The target is a DsrE/DsrF-like family protein from Bacteria, and the binder is a nanobody. Residues are numbered sequentially along each chain.

Target sequence: MIKNKEGKMRKISVLLSFCILFVSACGYDSGNSKNLLIVVTTDDPVTQLMSMVLADRSIKKGATVDMLLCGSAGSLAVKDSAEVFLKPQNTSPQMMLKNLIQQNVNVELCPLYLSNSEKSISNLIDGVSVAKPCRIADKLLNEKTKILSY

Starting nanobody: QVQLQESGGGLVQAGGSLRLSCAASGGIDNLYSLAWFRQAPGKAREFAAGINSVWDKTDYEDSVKGRFTISRDNAKNTMYLQMNSLKPEDTAVYYCAASTLVEMGVKLPPEKYDYWGKGTQVTVSS

The predicted pose of the binder on its target:
Amino acid sequence: MIKNKEGKMRKISVLLSFCILFVSACGYDSGNSKNLLIVVTTDDPVTQLMSMVLADRSIKKGATVDMLLCGSAGSLAVKDSAEVFLKPQNTSPQMMLKNLIQQNVNVELCPLYLSNSEKSISNLIDGVSVAKPCRIADKLLNEKTKILSY
Amino acid sequence: QVQLQESGGGLVQAGGSLRLSCAASGGIDNLYSLAWFRQAPGKAREFAAGINSVWDKTDYEDSVKGRFTISRDNAKNTMYLQMNSLKPEDTAVYYCAASTLVEMGVKLPPEKYDYWGKGTQVTVSS
Repeated sequence: MIKNKEGKMRKISVLLSFCILFVSACGYDSGNSKNLLIVVTTDDPVTQLMSMVLADRSIKKGATVDMLLCGSAGSLAVKDSAEVFLKPQNTSPQMMLKNLIQQNVNVELCPLYLSNSEKSISNLIDGVSVAKPCRIADKLLNEKTKILSY
Repeated sequence: QVQLQESGGGLVQAGGSLRLSCAASGGIDNLYSLAWFRQAPGKAREFAAGINSVWDKTDYEDSVKGRFTISRDNAKNTMYLQMNSLKPEDTAVYYCAASTLVEMGVKLPPEKYDYWGKGTQVTVSS
């Protein structure tokens, strides 16, 4: 931001104007669309937890984060699933997932997990909804959405 | 806790139209199977039309196909049944039904639905 005007900054102002024009011509739009979809499919707890950490860090950088749990990762959404506690803070992926829900991350479970189990939405931790494939496809095709798959 | 309330029933001449509404207290987004059932006098309750909102599929009983259209409006938490070209055989009590279970099909038997409205009478005169 070059709103501060000092006479000794004419050289810098010319360079900044030139750099600003050059940056504008390069079309930096990638940093303004902060929608992140994280698809978690793995049953590896360390990898699952890292996906949660990246979600948390992305929220703190102003992103809107959606998280989709599919396949083996679907058990993260189920109450009373076995948890693996990880160093250094002795936290589990599900504990972190619950924290992300409290931070307004939209967490959805792939419907095929439920259709292939005897579980219903009442078996899910609070704040998890069932994904609708058409809506997920819309997110995947949205040019403003970055996609990360684990 | 979900409660379903039907409206829009009444008396109509054959060939006419009615639009039934089903308002869902507590919201419609987590009601993954939605349906209209109907029960004619002396008959069992039968499926008329349904939505599987997970897979975006609709289906209809053969006798109403092409005449009835099921739809929903998530902003209003309401499901609709547009009934056109009504026949005296469509005379029945119409019930909206919903389930939070994730099913693969659309036409489900009545025991699969957890929530039911009290019903609205549709009478089609000749």

Everything below is computed, not measured: a structure prediction model supplies the poses, and its score for the interface is the basis for saying what each mutation does.

### Y32L + V102Q

What happens when Tyr32 in CDR1 becomes Leu, losing its aromatic ring, while Val102 in CDR3 becomes Gln, trading a greasy side chain for a polar one?

Result: The mutant is predicted to bind worse, so the template stays as it was. The model settles on no reliable pose for either version, which leaves no contacts to explain the drop. The two mutations also arrive together, so neither can be singled out.

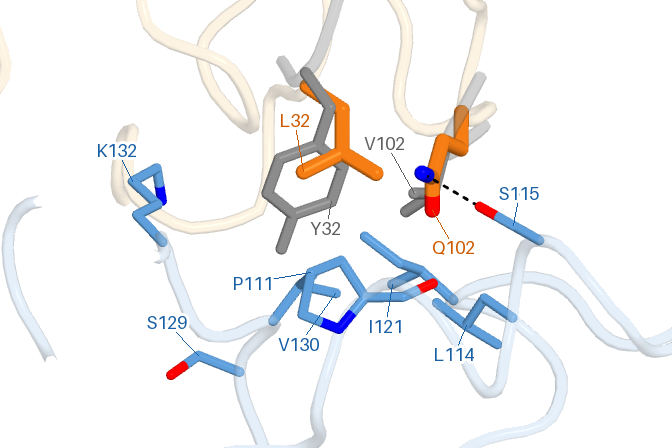
Close-up of Y32L + V102Q, with old side chains in gray, new ones in orange and target residues, including Pro111, Leu114, Ile121 and Val130, in blue. Dashes in these pictures mark polar contacts in a single prediction; some don't hold up in repeat predictions, and the text doesn't count them.

### Y32W + V54E + T100L

Does a larger aromatic at position 32 help, if CDR2 residue Val54 also becomes a negatively charged Glu and CDR3 residue Thr100 a greasy Leu?

Result: This triple mutant ranks lower than the template in the predictions and is dropped. Again there is no dependable pose before or after. Glu puts a charge where Val had none, but whether that is what hurts cannot be told from three simultaneous changes.

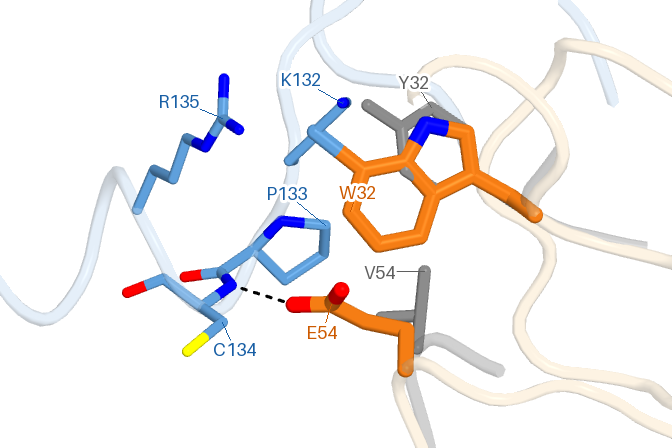
Close-up of Y32W and V54E, with the old binder laid onto the new pose, near the target's Lys132, Pro133, Cys134 and Arg135.

### V54N + L101F

What if Val54 becomes a polar, uncharged Asn, and its CDR3 partner in this trial, Leu101, becomes the bulkier, aromatic Phe?

Result: It is a poorer predicted binder, and the template is unchanged. Asn gives up the greasy character of Val, which may count against it, but Phe101 changes at the same time and the model offers no trustworthy contacts to separate them.

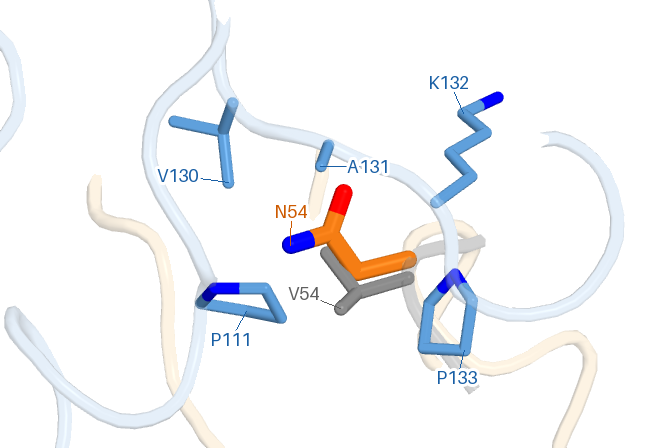
Close-up of V54N near the target's Pro111, Val130, Ala131, Lys132 and Pro133.

### Y32W + T100N

Trp at position 32 returns, this time with Thr100 changed to Asn. Is a polar residue at 100 a better companion for it?

Result: No, the pair is predicted to impair binding, and neither mutation is kept. Trp32 has now appeared in two losing combinations, though never alone, so the evidence against it is only suggestive. Without a confident pose, the contacts cannot say more.

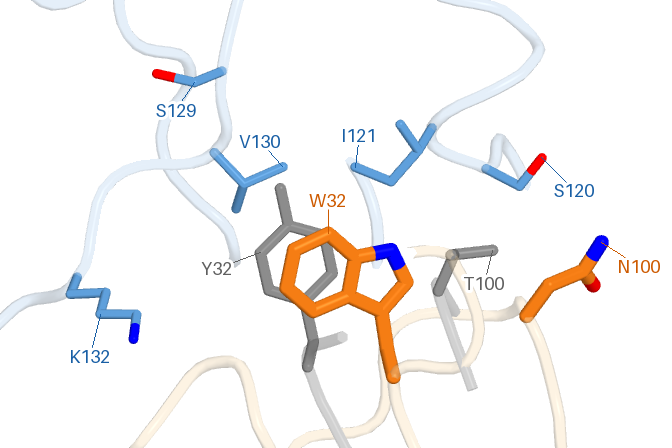
Close-up of Y32W + T100N near the target's Ser120, Ile121, Ser129, Val130 and Lys132.

### Y32I + V102I

Can branched, greasy side chains serve at both positions, with Tyr32 and Val102 each becoming Ile?

Result: The double mutant ranks lower in the predictions, and the template carries on. V102I is a gentle change, adding a little bulk to a similar side chain, while Y32I removes an aromatic ring and a hydroxyl. The larger change might matter more, but no settled pose exists to test that idea.

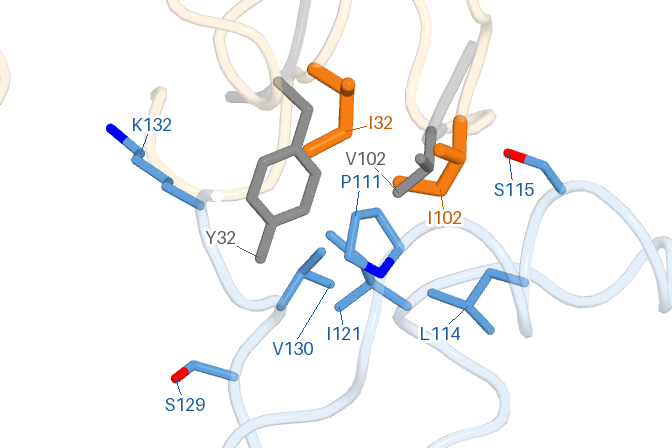
Close-up of Y32I + V102I near the target's Pro111, Leu114, Ser115, Ile121 and Val130.

### N30K + T100V

How does the template respond to a positive charge in CDR1, where Asn30 becomes Lys, together with a greasier CDR3, where Thr100 becomes Val?

Result: It is predicted to bind worse, and both mutations are discarded. Val is close to Thr in size but lacks its hydroxyl, while Lys is longer than Asn and charged. Either could be responsible; the model places neither version firmly enough to show.

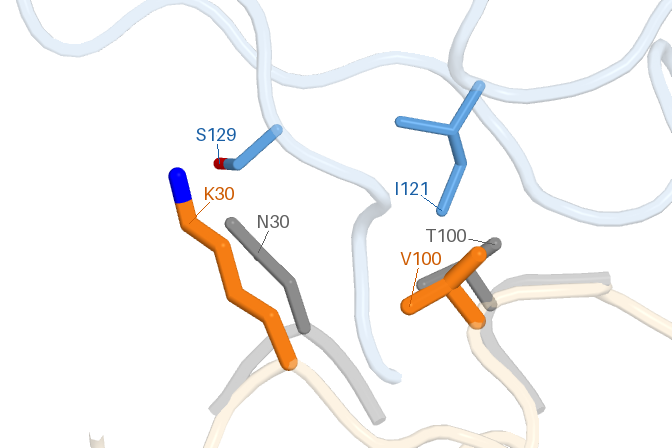
Close-up of N30K + T100V near the target's Ile121 and Ser129.

### N30Q

What does position 30 do when tested alone, with Asn lengthened to Gln and the same polar group kept?

Result: Predicted binding is about the same, and the template keeps Asn30. One extra carbon changes little in a side chain that stays polar and uncharged, which fits the flat outcome. There is still no confident pose from which to read contacts.

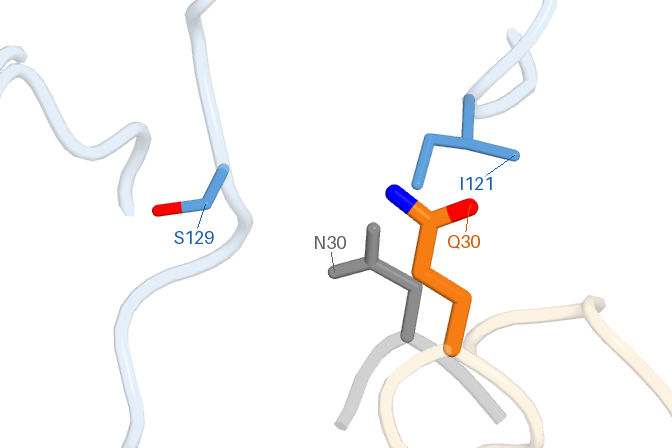
Close-up of N30Q near the target's Ile121 and Ser129.

### V54I + D56E

Two conservative changes in CDR2: Val54 gains a carbon as Ile, and Asp56 becomes Glu, with the same charge on a longer arm. Is that enough to matter?

Result: The mutant is predicted to bind better and becomes the new template, with both mutations carried forward. A confident pose now appears. Ile54 rests against the target's Pro111 and Val130, and Glu56 forms a salt bridge with its Arg135. Greasy contact and opposite charges plausibly favor this pose, but the trial does not show which mutation matters more.

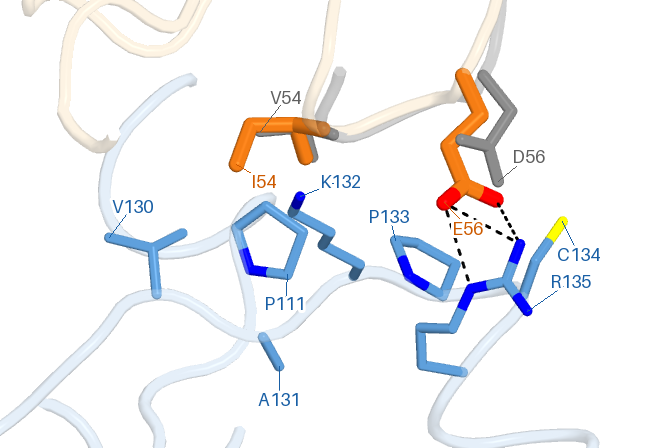
Close-up of V54I + D56E near the target's Pro111, Val130, Lys132 and Arg135.

### N30G + Y32G + T100Y

Here CDR1 is stripped back, with Asn30 and Tyr32 both becoming Gly, while CDR3 gains a large aromatic as Thr100 becomes Tyr. Does the exchange pay?

Result: Yes, this is a better predicted binder, and all three mutations join the template. In the old pose, Asn30 leans on the target's Ile121 and Tyr32 on its Val130; the glycines keep only slight contact with Ile121. Tyr100 instead packs against Ile121 and Ser122, and its backbone hydrogen-bonds with the backbone of Ile121. Elsewhere, Glu56 now also lies along Lys132, and Val102 reaches Ile121 and makes a backbone hydrogen bond to Ser115. The CDR3 gains probably outweigh the CDR1 losses, though the mutations were not tested apart.

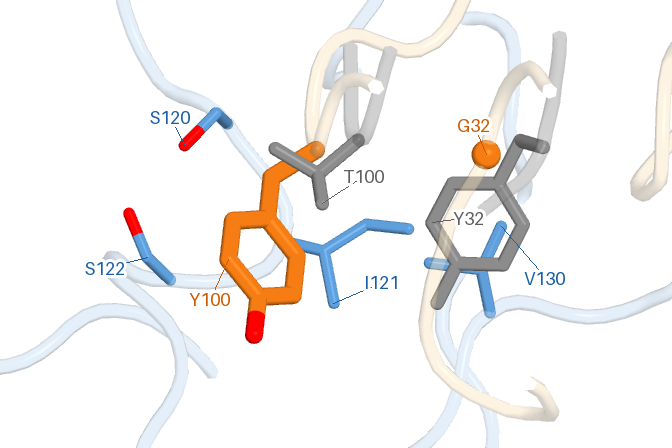
Close-up of Y32G and T100Y near the target's Ser120, Ile121, Ser122 and Val130.

### L34I

Leu34, at the end of CDR1, has no steady contact with the target. Can changing it to Ile, a side chain of equal size but different branching, make any difference?

Result: It is predicted to improve binding, and Ile34 is carried forward. As the only mutation here, it earns the credit. Yet Ile34 has no steady target contact either, so the interface does not explain the gain. An indirect effect within the nanobody is possible, but unproven.

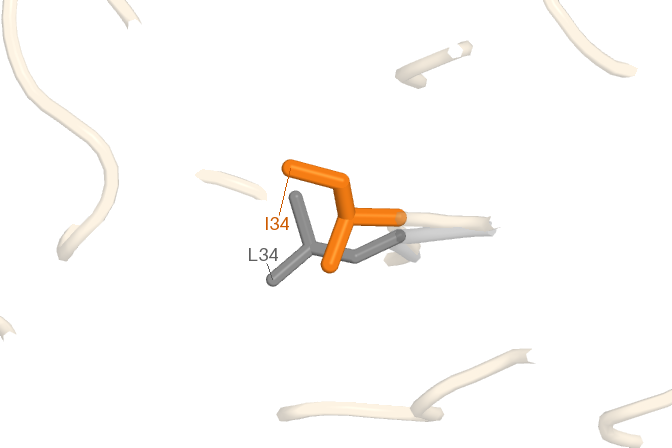
Close-up of L34I, with no target residue close enough to be drawn.

### W55T

What does CDR2 lose, or gain, when the large aromatic Trp55 is cut down to a small, polar Thr?

Result: The mutant is predicted to bind far worse, and Trp55 stays in the template. Trp55 packs against the target's Pro133; with Thr there, the confident pose disappears. Thr probably offers too little greasy surface to replace the ring against proline. This is a single mutation, so the loss belongs to it.

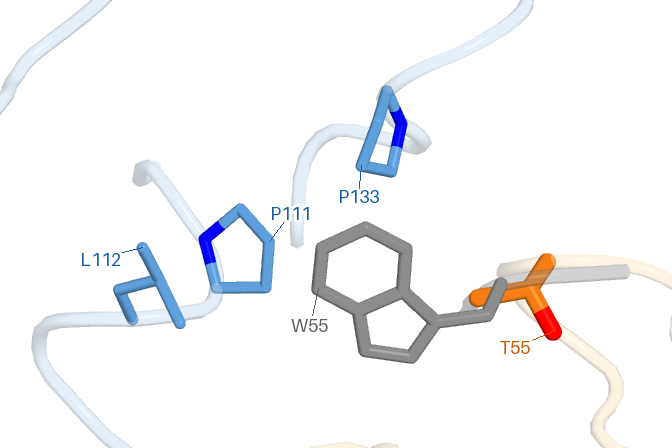
Close-up of W55T, laid onto the earlier design's pose, near the target's Pro111, Leu112 and Pro133.

### G30H + S53V

Gly30 in CDR1 regains a side chain as His, and Ser53 in CDR2 swaps its hydroxyl for the greasier Val. Do these help at the edges of the loops?

Result: The pair ranks higher in the predictions, and both mutations enter the template. Their own contacts hardly change: position 30 still only grazes the target's Ile121, and position 53 its Lys132. The new feature is next door, where the nanobody's Asp29 forms a salt bridge with Lys132. That attraction may account for the gain, but which mutation encourages it is unclear.

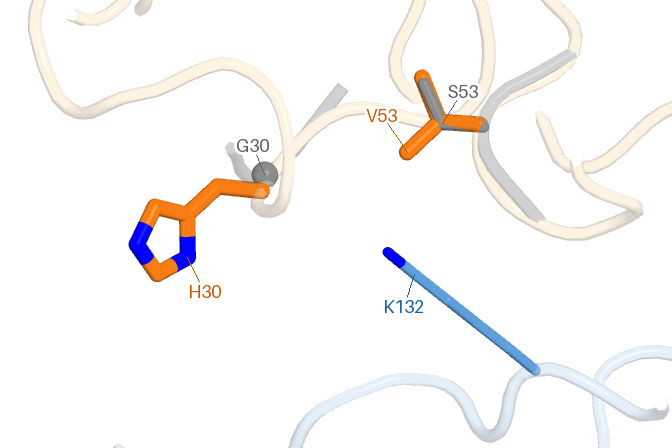
Close-up of G30H + S53V near the target's Lys132.

### I54W + E56Y + V102R

Could bigger side chains do more? Ile54 becomes Trp, Glu56 becomes Tyr, and Val102 becomes a long, positively charged Arg.

Result: This is a far poorer predicted binder, and the template is kept. Before, Ile54 packs on the target's Pro111 and Val130, Glu56 pairs with Arg135 and lies along Lys132, and Val102 sits among Pro111, Leu114 and Ile121. Afterward, no confident pose remains. Losing Glu56's negative charge beside two basic residues is a likely cost, but the three mutations cannot be ranked.

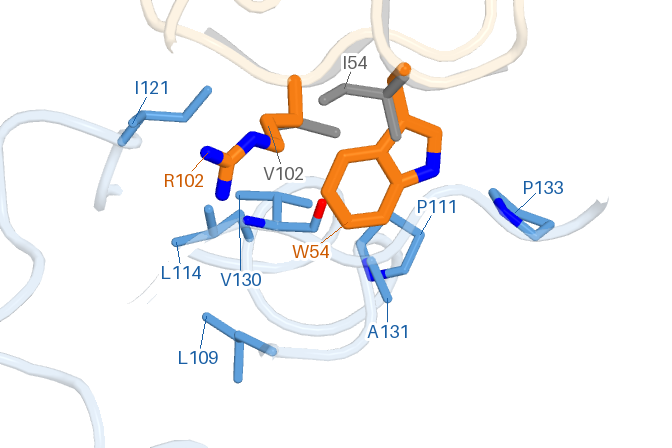
Close-up of I54W and V102R, laid onto the earlier design's pose, near the target's Pro111, Leu114, Ile121, Val130 and Pro133.

### L31V + I54L + V102N

Is a milder set tolerated, with Leu31 trimmed to Val, Ile54 changed to its isomer Leu, and Val102 made polar as Asn?

Result: The mutant is predicted to bind far worse, and nothing is carried forward. Leu31 only brushes Ile121 in the template, while Ile54 and Val102 both have substantial greasy contacts. All are lost with the confident pose. Asn is a poor match for Val102's greasy surroundings, which may contribute, but the trial does not isolate it.

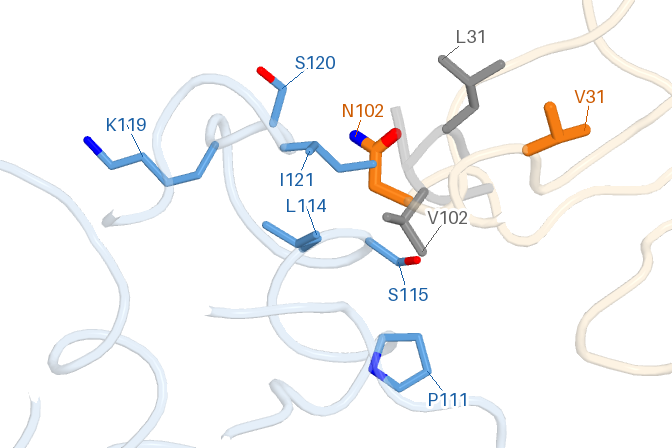
Close-up of L31V and V102N near the target's Pro111, Leu114, Ser115 and Ile121.

### E56R + Y100F

What if Glu56 has its charge reversed to Arg, while Tyr100 loses only its hydroxyl and becomes Phe?

Result: Predicted binding falls sharply, and the template stands. Glu56's salt bridge with the target's Arg135 disappears, as do Tyr100's contacts with Ile121, because the pose is no longer confident. Arg56 would place positive charge near Arg135 and Lys132, so repulsion is a reasonable suspect, though Y100F may share the blame.

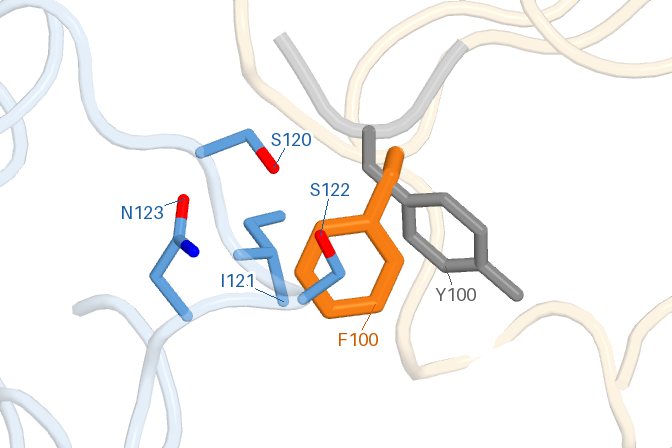
Close-up of Y100F, laid onto the earlier design's pose, near the target's Ser120, Ile121, Ser122 and Asn123.

### The final design

The best design is the template after G30H + S53V. It ranks far better than the starting nanobody in the predictions, and its modelled interface is confident.

Final nanobody: QVQLQESGGGLVQAGGSLRLSCAASGGIDHLGSIAWFRQAPGKAREFAAGINVIWEKTDYEDSVKGRFTISRDNAKNTMYLQMNSLKPEDTAVYYCAASYLVEMGVKLPPEKYDYWGKGTQVTVSS

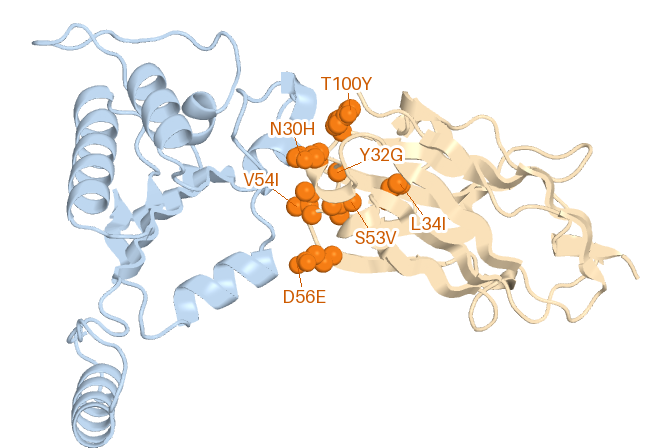
The whole final complex, with the target in pale blue, the binder in pale orange and the side chains that differ from the start as orange spheres.

### What this target wants from a binder

The predictions favor a greasy core flanked by negative charge. Trp55 has the clearest support: a large aromatic against the target's Pro133, with Thr a poor substitute. Ile54 suits Pro111 and Val130, and Val102 suits Pro111, Leu114 and Ile121. Every other residue tried at 102 lost, and so did the alternatives to Ile54 tried in the confident pose, but always in combinations.

Acidic side chains suit the basic patch: Glu56 for Arg135 and Lys132, and Asp29 for Lys132. Arg at 56 is best avoided, and framework Arg72 already sits close to Lys132 with like charge. In CDR3, Tyr100 covers Ile121, while Met104 packs on Leu112. Small glycine is acceptable at 32 alongside Tyr100, and Ile34 helps for reasons the contacts do not reveal.